How does a small helical protein grip a surface where leucines, methionines and alanines lie among glutamates, glutamines and loop backbone? Covering nonpolar side chains releases water, but any polar group buried alongside them needs a new partner. That is the problem posed by this site on the nucleoid-associated protein A3F80_04580, from an unclassified Candidatus Melainabacteria organism.

Target sequence: MDIQKMLKEAQELQKSLMQAQTELGKVDVKGVSGNGLVEVLMTAHGEVKDLKIKKEAVDPNDVETLEDLILSAFRDASGKALAVSQEKLGKLTGGRGLPPL

Starting 77-residue minibinder: GYFARVERIVTSDLSDEEKMRRLIALWREAYRAGDAAASLLLAMVVVFARHTGYEFSPEEQEELFVKPYLDRLRRRN

Here is the predicted structure of the unmutated complex.
Amino acid sequence: MDIQKMLKEAQELQKSLMQAQTELGKVDVKGVSGNGLVEVLMTAHGEVKDLKIKKEAVDPNDVETLEDLILSAFRDASGKALAVSQEKLGKLTGGRGLPPL
Amino acid sequence: GYFARVERIVTSDLSDEEKMRRLIALWREAYRAGDAAASLLLAMVVVFARHTGYEFSPEEQEELFVKPYLDRLRRRN
Repeated sequence: MDIQKMLKEAQELQKSLMQAQTELGKVDVKGVSGNGLVEVLMTAHGEVKDLKIKKEAVDPNDVETLEDLILSAFRDASGKALAVSQEKLGKLTGGRGLPPL
Repeated sequence: GYFARVERIVTSDLSDEEKMRRLIALWREAYRAGDAAASLLLAMVVVFARHTGYEFSPEEQEELFVKPYLDRLRRRN
């Protein structure tokens, strides 16, 4: 493989990936736990935008359950963000895996 | 720098498989160092794989593509 051609192709791919990352910052995903008791809103780029906790999730005598619900909602949001990123960025690499930022 | 090291790997007499291992190792070095070159190096890994038909192992897919994304999400909170 010609090193100059490889470098040119890599630079073009890098540009396309950077543009796609900007677009991912405009896509929201919502993580949910406890059948809607806790919701996390974040971008597919990873920026957390909001956290909503229903009063029914709050028991002062059981903080551990609330902590678990919050962690679960974040994991759900992160999984969805990963899936969106893999779909968008995977097209740019011909399906050879999710390219990094 | 990194480009000279990439050129040395790609133009060597090594097999494509060994070239890829060395390119991945170079990316790993830059990534762990927080070097801005890591992004371009990973793009070069992908381009090399595309042209040679190299298939990433599950471990390579995790290290190259999944873990860096998840690490970035955690840093953003």

All structures and binding effects here are predicted by computation, not measured in a laboratory.

The binder's helices 1 and 3 face the target's N-terminal helix, while helix 4 reaches the target's His45 loop and the helix bearing Leu82. Each mutant is made from, and compared with, the baseline, the best design so far. Residues belong to the binder unless marked as the target's.

## Positions 23 and 65

Problem: What does L23R+F65M do, in helices 2 and 4?

Solution: It is predicted to impair binding. Arg23 meets target Met6 more fully than leucine does, but Met65 keeps only Leu98 of the target's Gly97–Pro100 stretch that phenylalanine covers. That lost coverage may be the cost.

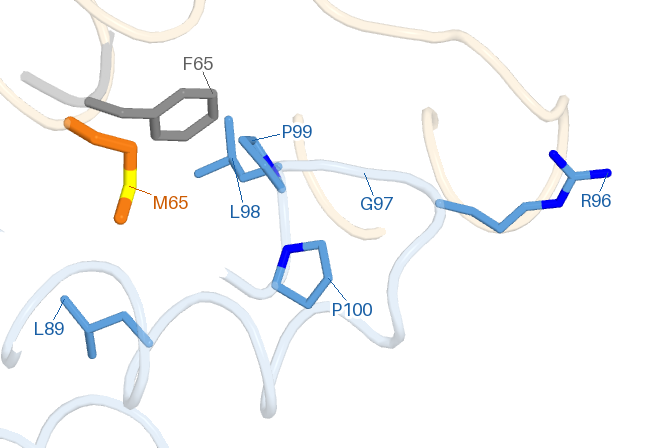
F65M near target Leu98 and Pro100, with the old side chain gray, the new one orange and the target blue. Only one of the repeated predictions is pictured each time, with dashes for its possible hydrogen bonds; the description keeps to bonds found in a majority of the models.

## Positions 50 and 65

Problem: How does R50K+F65I fare, in helices 3 and 4?

Solution: Predicted affinity is about the same, and the baseline stays. Ile65 covers the same target stretch as phenylalanine, suggesting aromaticity is unnecessary here. Position 50 only grazes the target with either side chain.

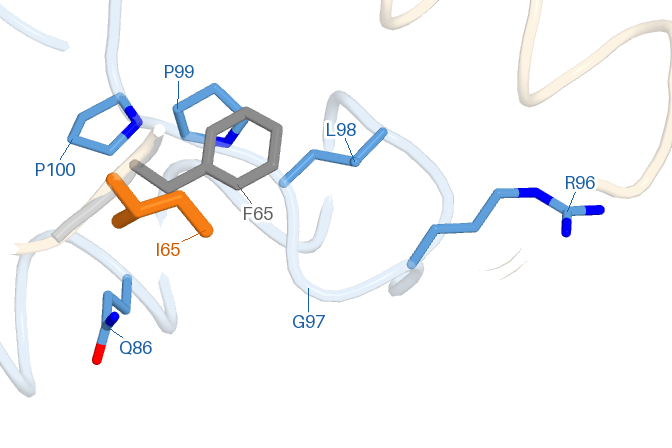
F65I beside target Gly97 through Pro100.

## Positions 46 and 76

Problem: What follows from V46I+R76L, in helices 3 and 4?

Solution: Predicted affinity increases, making this the baseline. Ile46, one carbon larger, keeps target Leu13 and also reaches Thr93. Leu76 gives up arginine's hydrogen bond to target His45 and rests against Glu47. Added nonpolar contact plausibly helps, though neither change is tested alone.

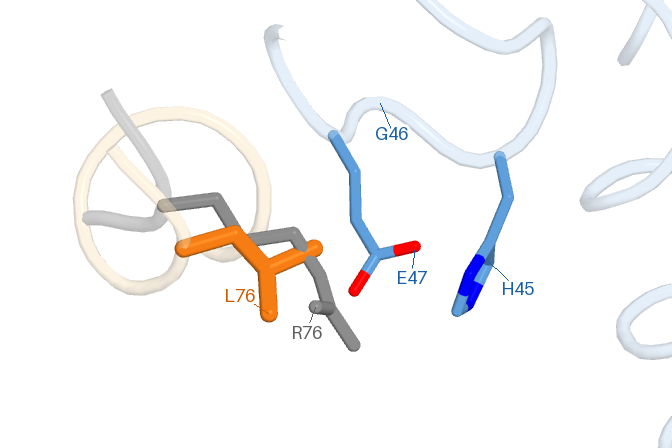
R76L near target His45, Gly46 and Glu47.

## Positions 50 and 69

Problem: What about R50N+Y69I, in the same two helices?

Solution: Predicted binding barely moves, so neither change is kept. Position 50's hydrogen bond switches from the target's Leu92 backbone to Arg96. Ile69 loses tyrosine's bond to the target's Ala44 backbone but adds Leu89 to its Leu82 and Ser85 contacts. Gains and losses may cancel.

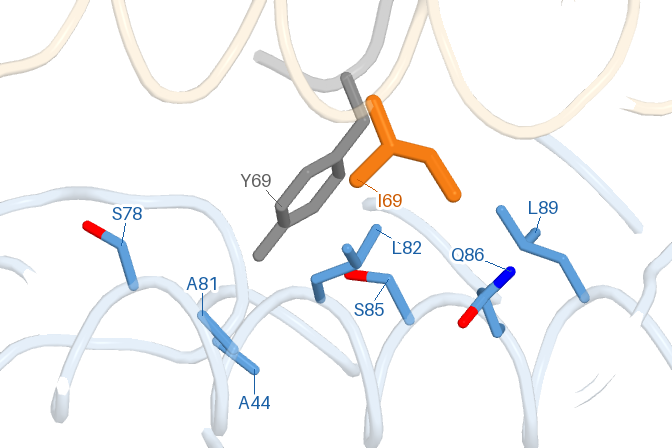
Y69I among target Ala44, Leu82, Ser85 and Leu89.

## Positions 44 and 47

Problem: How does helix 3 respond to M44L+V47I?

Solution: Predicted affinity holds level, as does the baseline. Leu44 keeps methionine's contacts with target Met6, Leu7 and Ala10, while Ile47 adds Leu13 to valine's. This patch seems to accept similar aliphatic shapes.

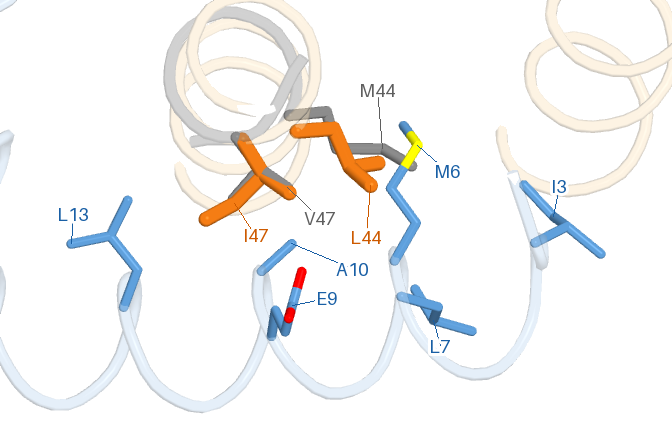
M44L+V47I against target Met6, Leu7, Ala10 and Leu13.

## Position 50

Problem: What does R50K do alone?

Solution: Predicted binding is essentially unchanged, and arginine stays. Lysine loses the hydrogen bond to the target's Leu92 backbone and finds no lasting replacement, so that bond probably contributes little.

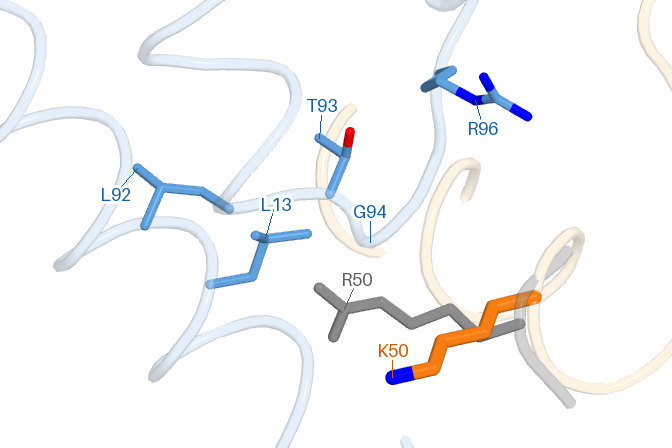
R50K near target Leu92 and Arg96.

## Position 69

Problem: What is the effect of Y69F, which removes a hydroxyl?

Solution: It is predicted to stabilize the complex and joins the baseline. The bond to the target's Ala44 backbone disappears, but the ring keeps Leu82 and Ser85 and gains Ala81, while binder Leu73 reaches target Met42. Perhaps the hydroxyl's bond does not repay the cost of stripping away its water.

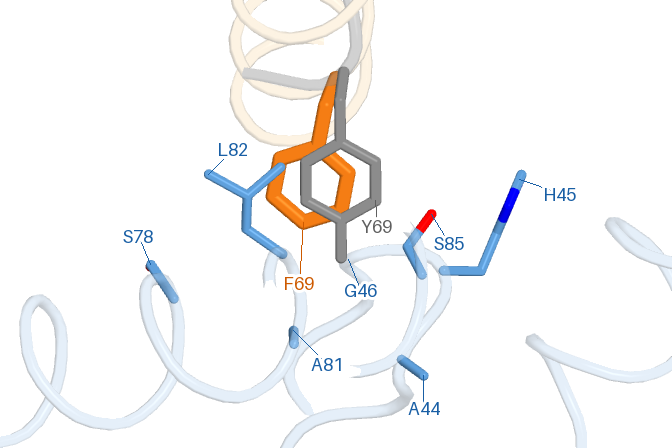
Y69F beside target Ala44, Ala81, Leu82 and Ser85.

## Positions 56 and 69

Problem: What happens with F56N+F69E, in the loop after helix 3 and in helix 4?

Solution: Predicted affinity decreases sharply, and the binder cannot be placed reliably. The baseline's Phe56 touches target Leu98, and its Phe69 covers Ala81 and Leu82. A carboxylate likely suits the latter patch poorly, although both changes could contribute.

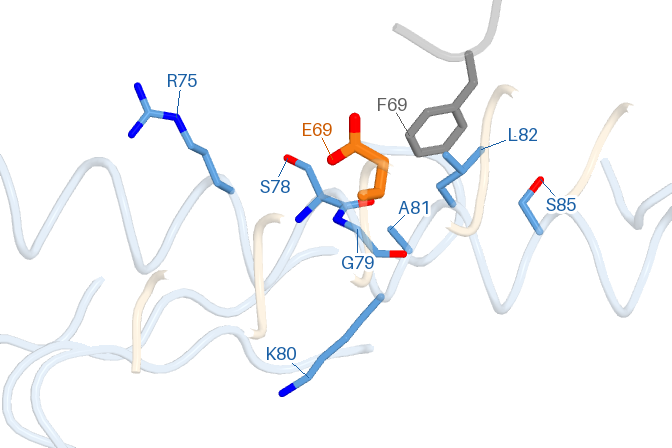
F69E overlaid on the baseline pose, near target Ala81, Leu82 and Ser85.

## Positions 43 and 69

Problem: Where does A43Q+F69V lead?

Solution: This pair is predicted to destabilize the complex greatly. Gln43, in helix 3, meets the same target residues as alanine (Ala10, Leu13 and Gln14) and may crowd them. Val69 makes no lasting contact, perhaps being too short to reach target Leu82.

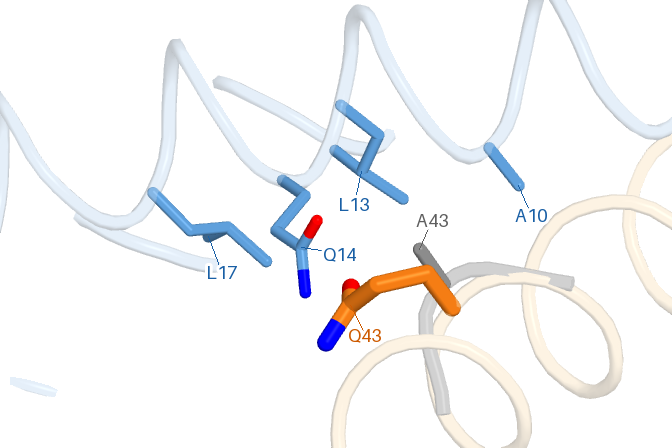
A43Q facing target Ala10, Leu13 and Gln14.

## Position 46

Problem: What does the charge introduced by I46R bring?

Solution: Predicted affinity decreases. Arginine retains target Leu13 and Thr93 and adds a hydrogen bond to the Pro99 backbone, but the binder's Ala43 and Leu73 lose contacts. The new bond apparently cannot offset placing a long, charged side chain beside a leucine.

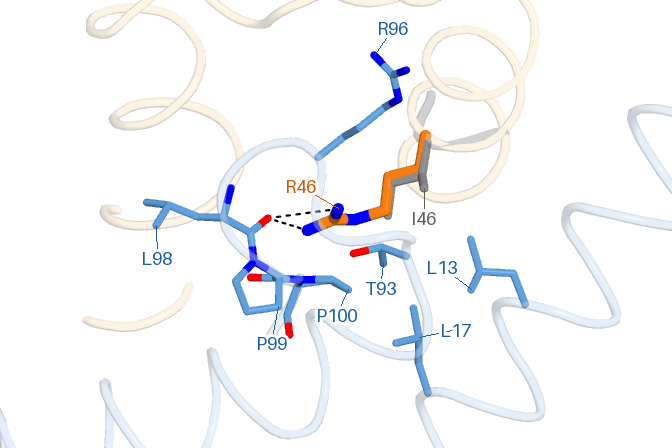
I46R near target Leu13, Thr93 and Pro99.

## Positions 56 and 61

Problem: How does F56S+Q61R fare, in the loop and helix 4?

Solution: It is predicted to improve binding and becomes the baseline. Ser56 abandons phenylalanine's contact with target Leu98, and Arg61 trades glutamine's contact with Pro99 for a glancing approach to Pro100 and Leu101. These contacts do not explain the gain.

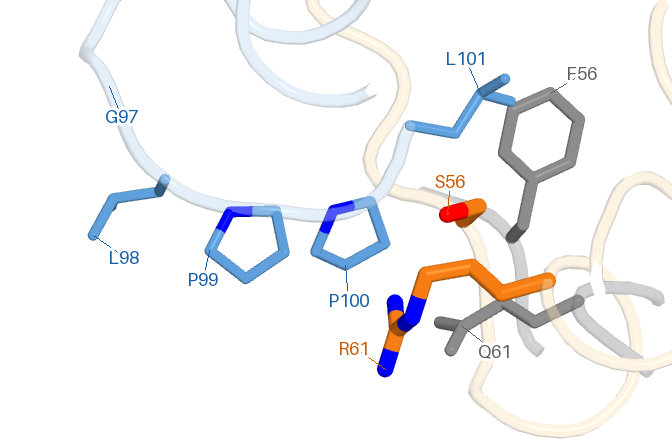
F56S+Q61R beside target Leu98 through Leu101.

## Positions 40 and 76

Problem: What comes of L40S+L76F, in helices 3 and 4?

Solution: A steep fall in affinity is predicted, with no dependable binding arrangement. Leu40 normally spans target Ala10, Gln11 and Gln14, which small, polar serine probably cannot cover. Phe76 might also fit poorly where leucine meets target Glu47.

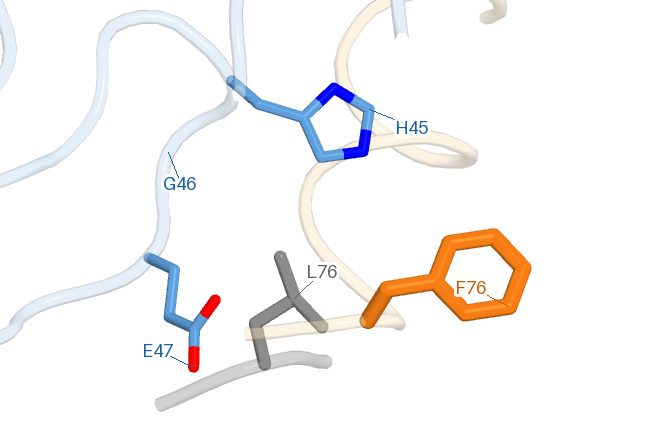
L76F overlaid on the baseline pose, near target His45 through Glu47.

## Positions 50 and 73

Problem: What results from R50I+L73R?

Solution: The mutant is predicted to impair binding severely, and its placement is uncertain. Arg50's backbone bond has already seemed dispensable, so suspicion falls on putting a charge where helix 4's Leu73 nestles against target Met42 and Ser78. The pair cannot prove this.

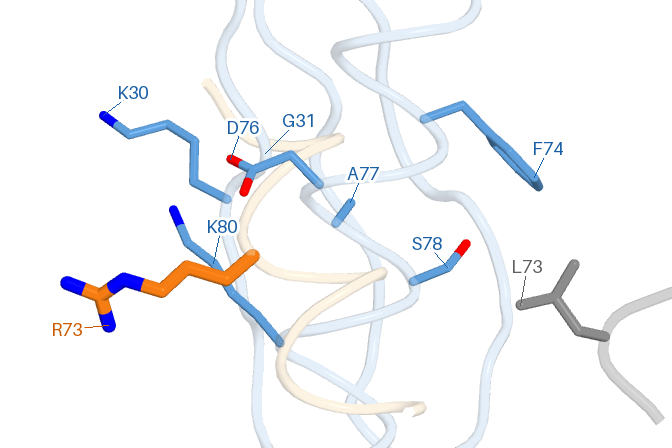
L73R overlaid on the baseline pose, near target Ala77 and Ser78.

## Position 72

Problem: How does helix 4 take R72P?

Solution: Predicted affinity decreases greatly. Arginine lies against target His45 and hydrogen-bonds to its side chain and backbone; proline does neither. Binder residues 73, 76 and 77 also lose contacts, possibly because proline, lacking a backbone NH, distorts the helix.

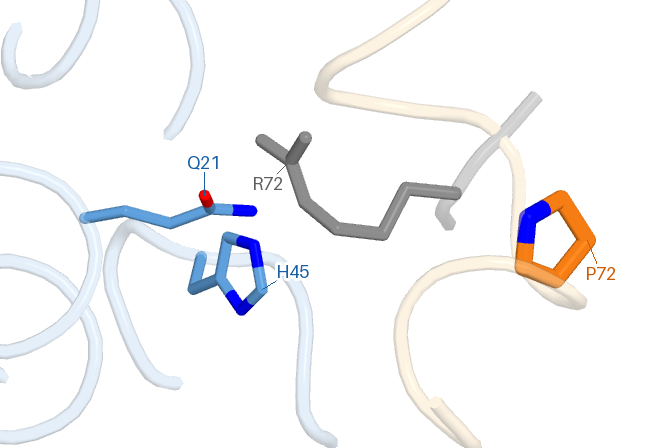
R72P near target His45 and Gln21.

## Position 43

Problem: What does A43H do alone?

Solution: It is predicted to destabilize the complex markedly. Histidine keeps alanine's partners, target Ala10, Leu13 and Gln14, but binder Leu40 loses target Gln14 and binder Val10 loses target Ile3. The ring probably disturbs a close fit between helices.

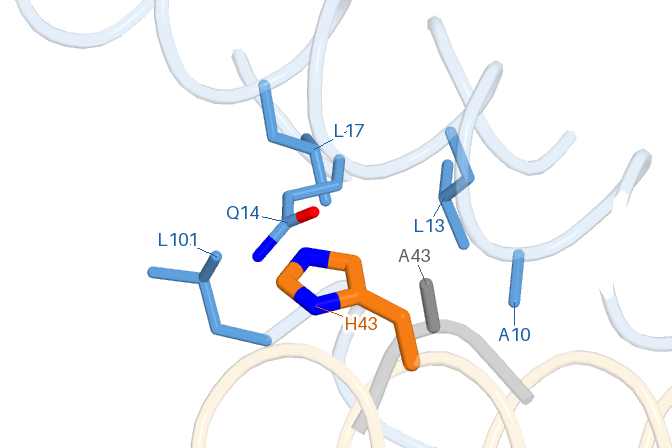
A43H against target Ala10, Leu13 and Gln14.

## Positions 47 and 51

Problem: What is the effect of V47S+H51N in helix 3?

Solution: Binding is predicted to weaken. Both new side chains hydrogen-bond to target Glu9, but position 47 loses Met6, and position 51 loses histidine's snug contact with Glu9. An extra hydrogen bond seems a poor exchange for that packing.

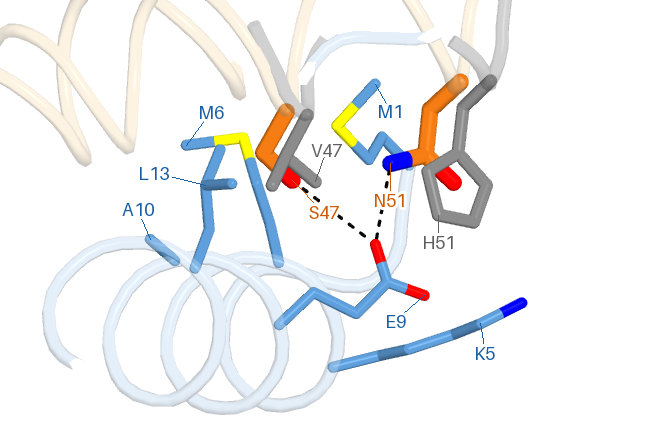
V47S+H51N around target Met6, Glu9 and Ala10.

## Positions 43 and 72

Problem: How does A43G+R72W fare?

Solution: Predicted affinity drops substantially, and the binder shifts position. Gly43 only brushes target Ala10 and Leu13, and glycine tends to loosen helices. Trp72 keeps none of arginine's hold on target His45. Either loss could be responsible.

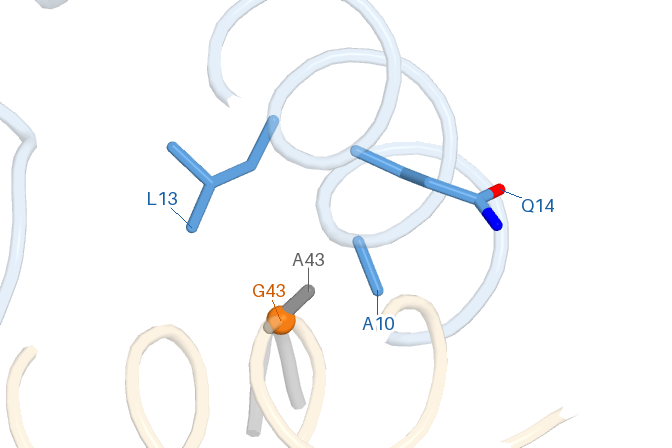
A43G facing target Ala10, Leu13 and Gln14.

## Positions 47 and 65

Problem: What follows from V47F+F65V?

Solution: It is predicted to impair binding heavily. Phe47 gains target Met1 but loses Ala10, and binder His51 loses its bond to target Glu9. Val65 still touches target Leu101, as phenylalanine does in this baseline. Crowding at 47 is a plausible cause, though not isolated.

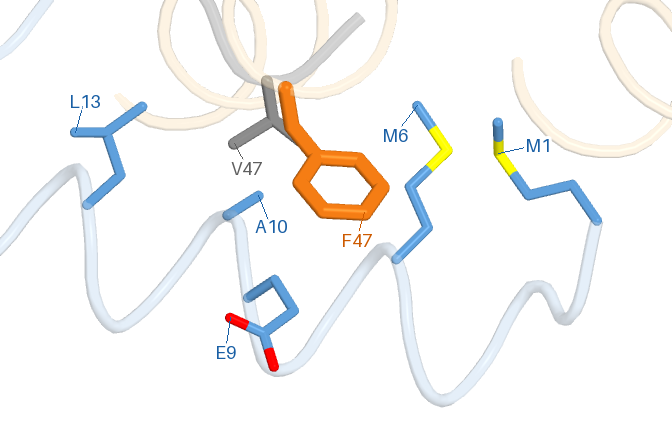
V47F among target Met1, Met6, Glu9 and Ala10.

## What the target wants

The best design carries V46I+F56S+Q61R+Y69F+R76L. Its predicted binding is far better than the starting design's, and its interface is modelled with confidence.

Final sequence: GYFARVERIVTSDLSDEEKMRRLIALWREAYRAGDAAASLLLAMVIVFARHTGYESSPEEREELFVKPFLDRLRRLN

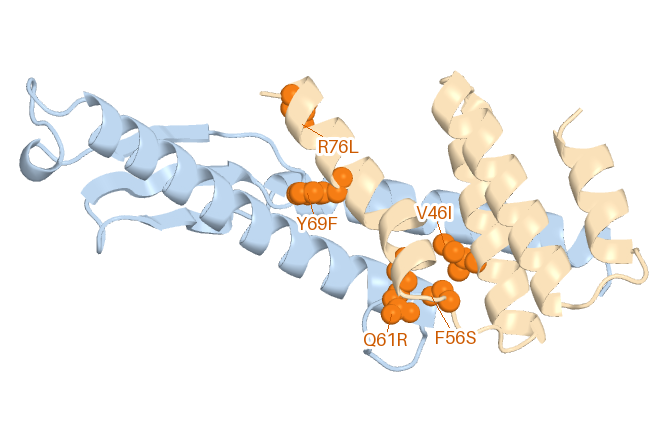
The final complex, with the target pale blue, the binder pale orange and changed side chains as orange spheres.

Against the target's N-terminal helix, the predictions favor a close, mostly aliphatic face: Leu40, small Ala43, methionine or leucine at 44, Ile46, and valine or isoleucine at 47. Phe3, Val10 and Phe48 extend this face, while Ser39 and His51 hydrogen-bond to target Gln14 and Glu9.

On helix 4, they favor Phe69 against target Ala81 and Leu82, Leu73 against target Met42, and Arg72 bonded to target His45. Leu76, Ser56 and Arg61 belong to favored pairs, without individual credit. Position 50 accepts several polar side chains.

The predictions argue against bulk at 43, arginine at 46 and proline at 72. Paired changes also caution against glycine at 43, serine at 40, serine or phenylalanine at 47, valine at 69, and charge at 69 or 73. Here, well-fitted nonpolar contact is generally expected to count for more than an extra hydrogen bond.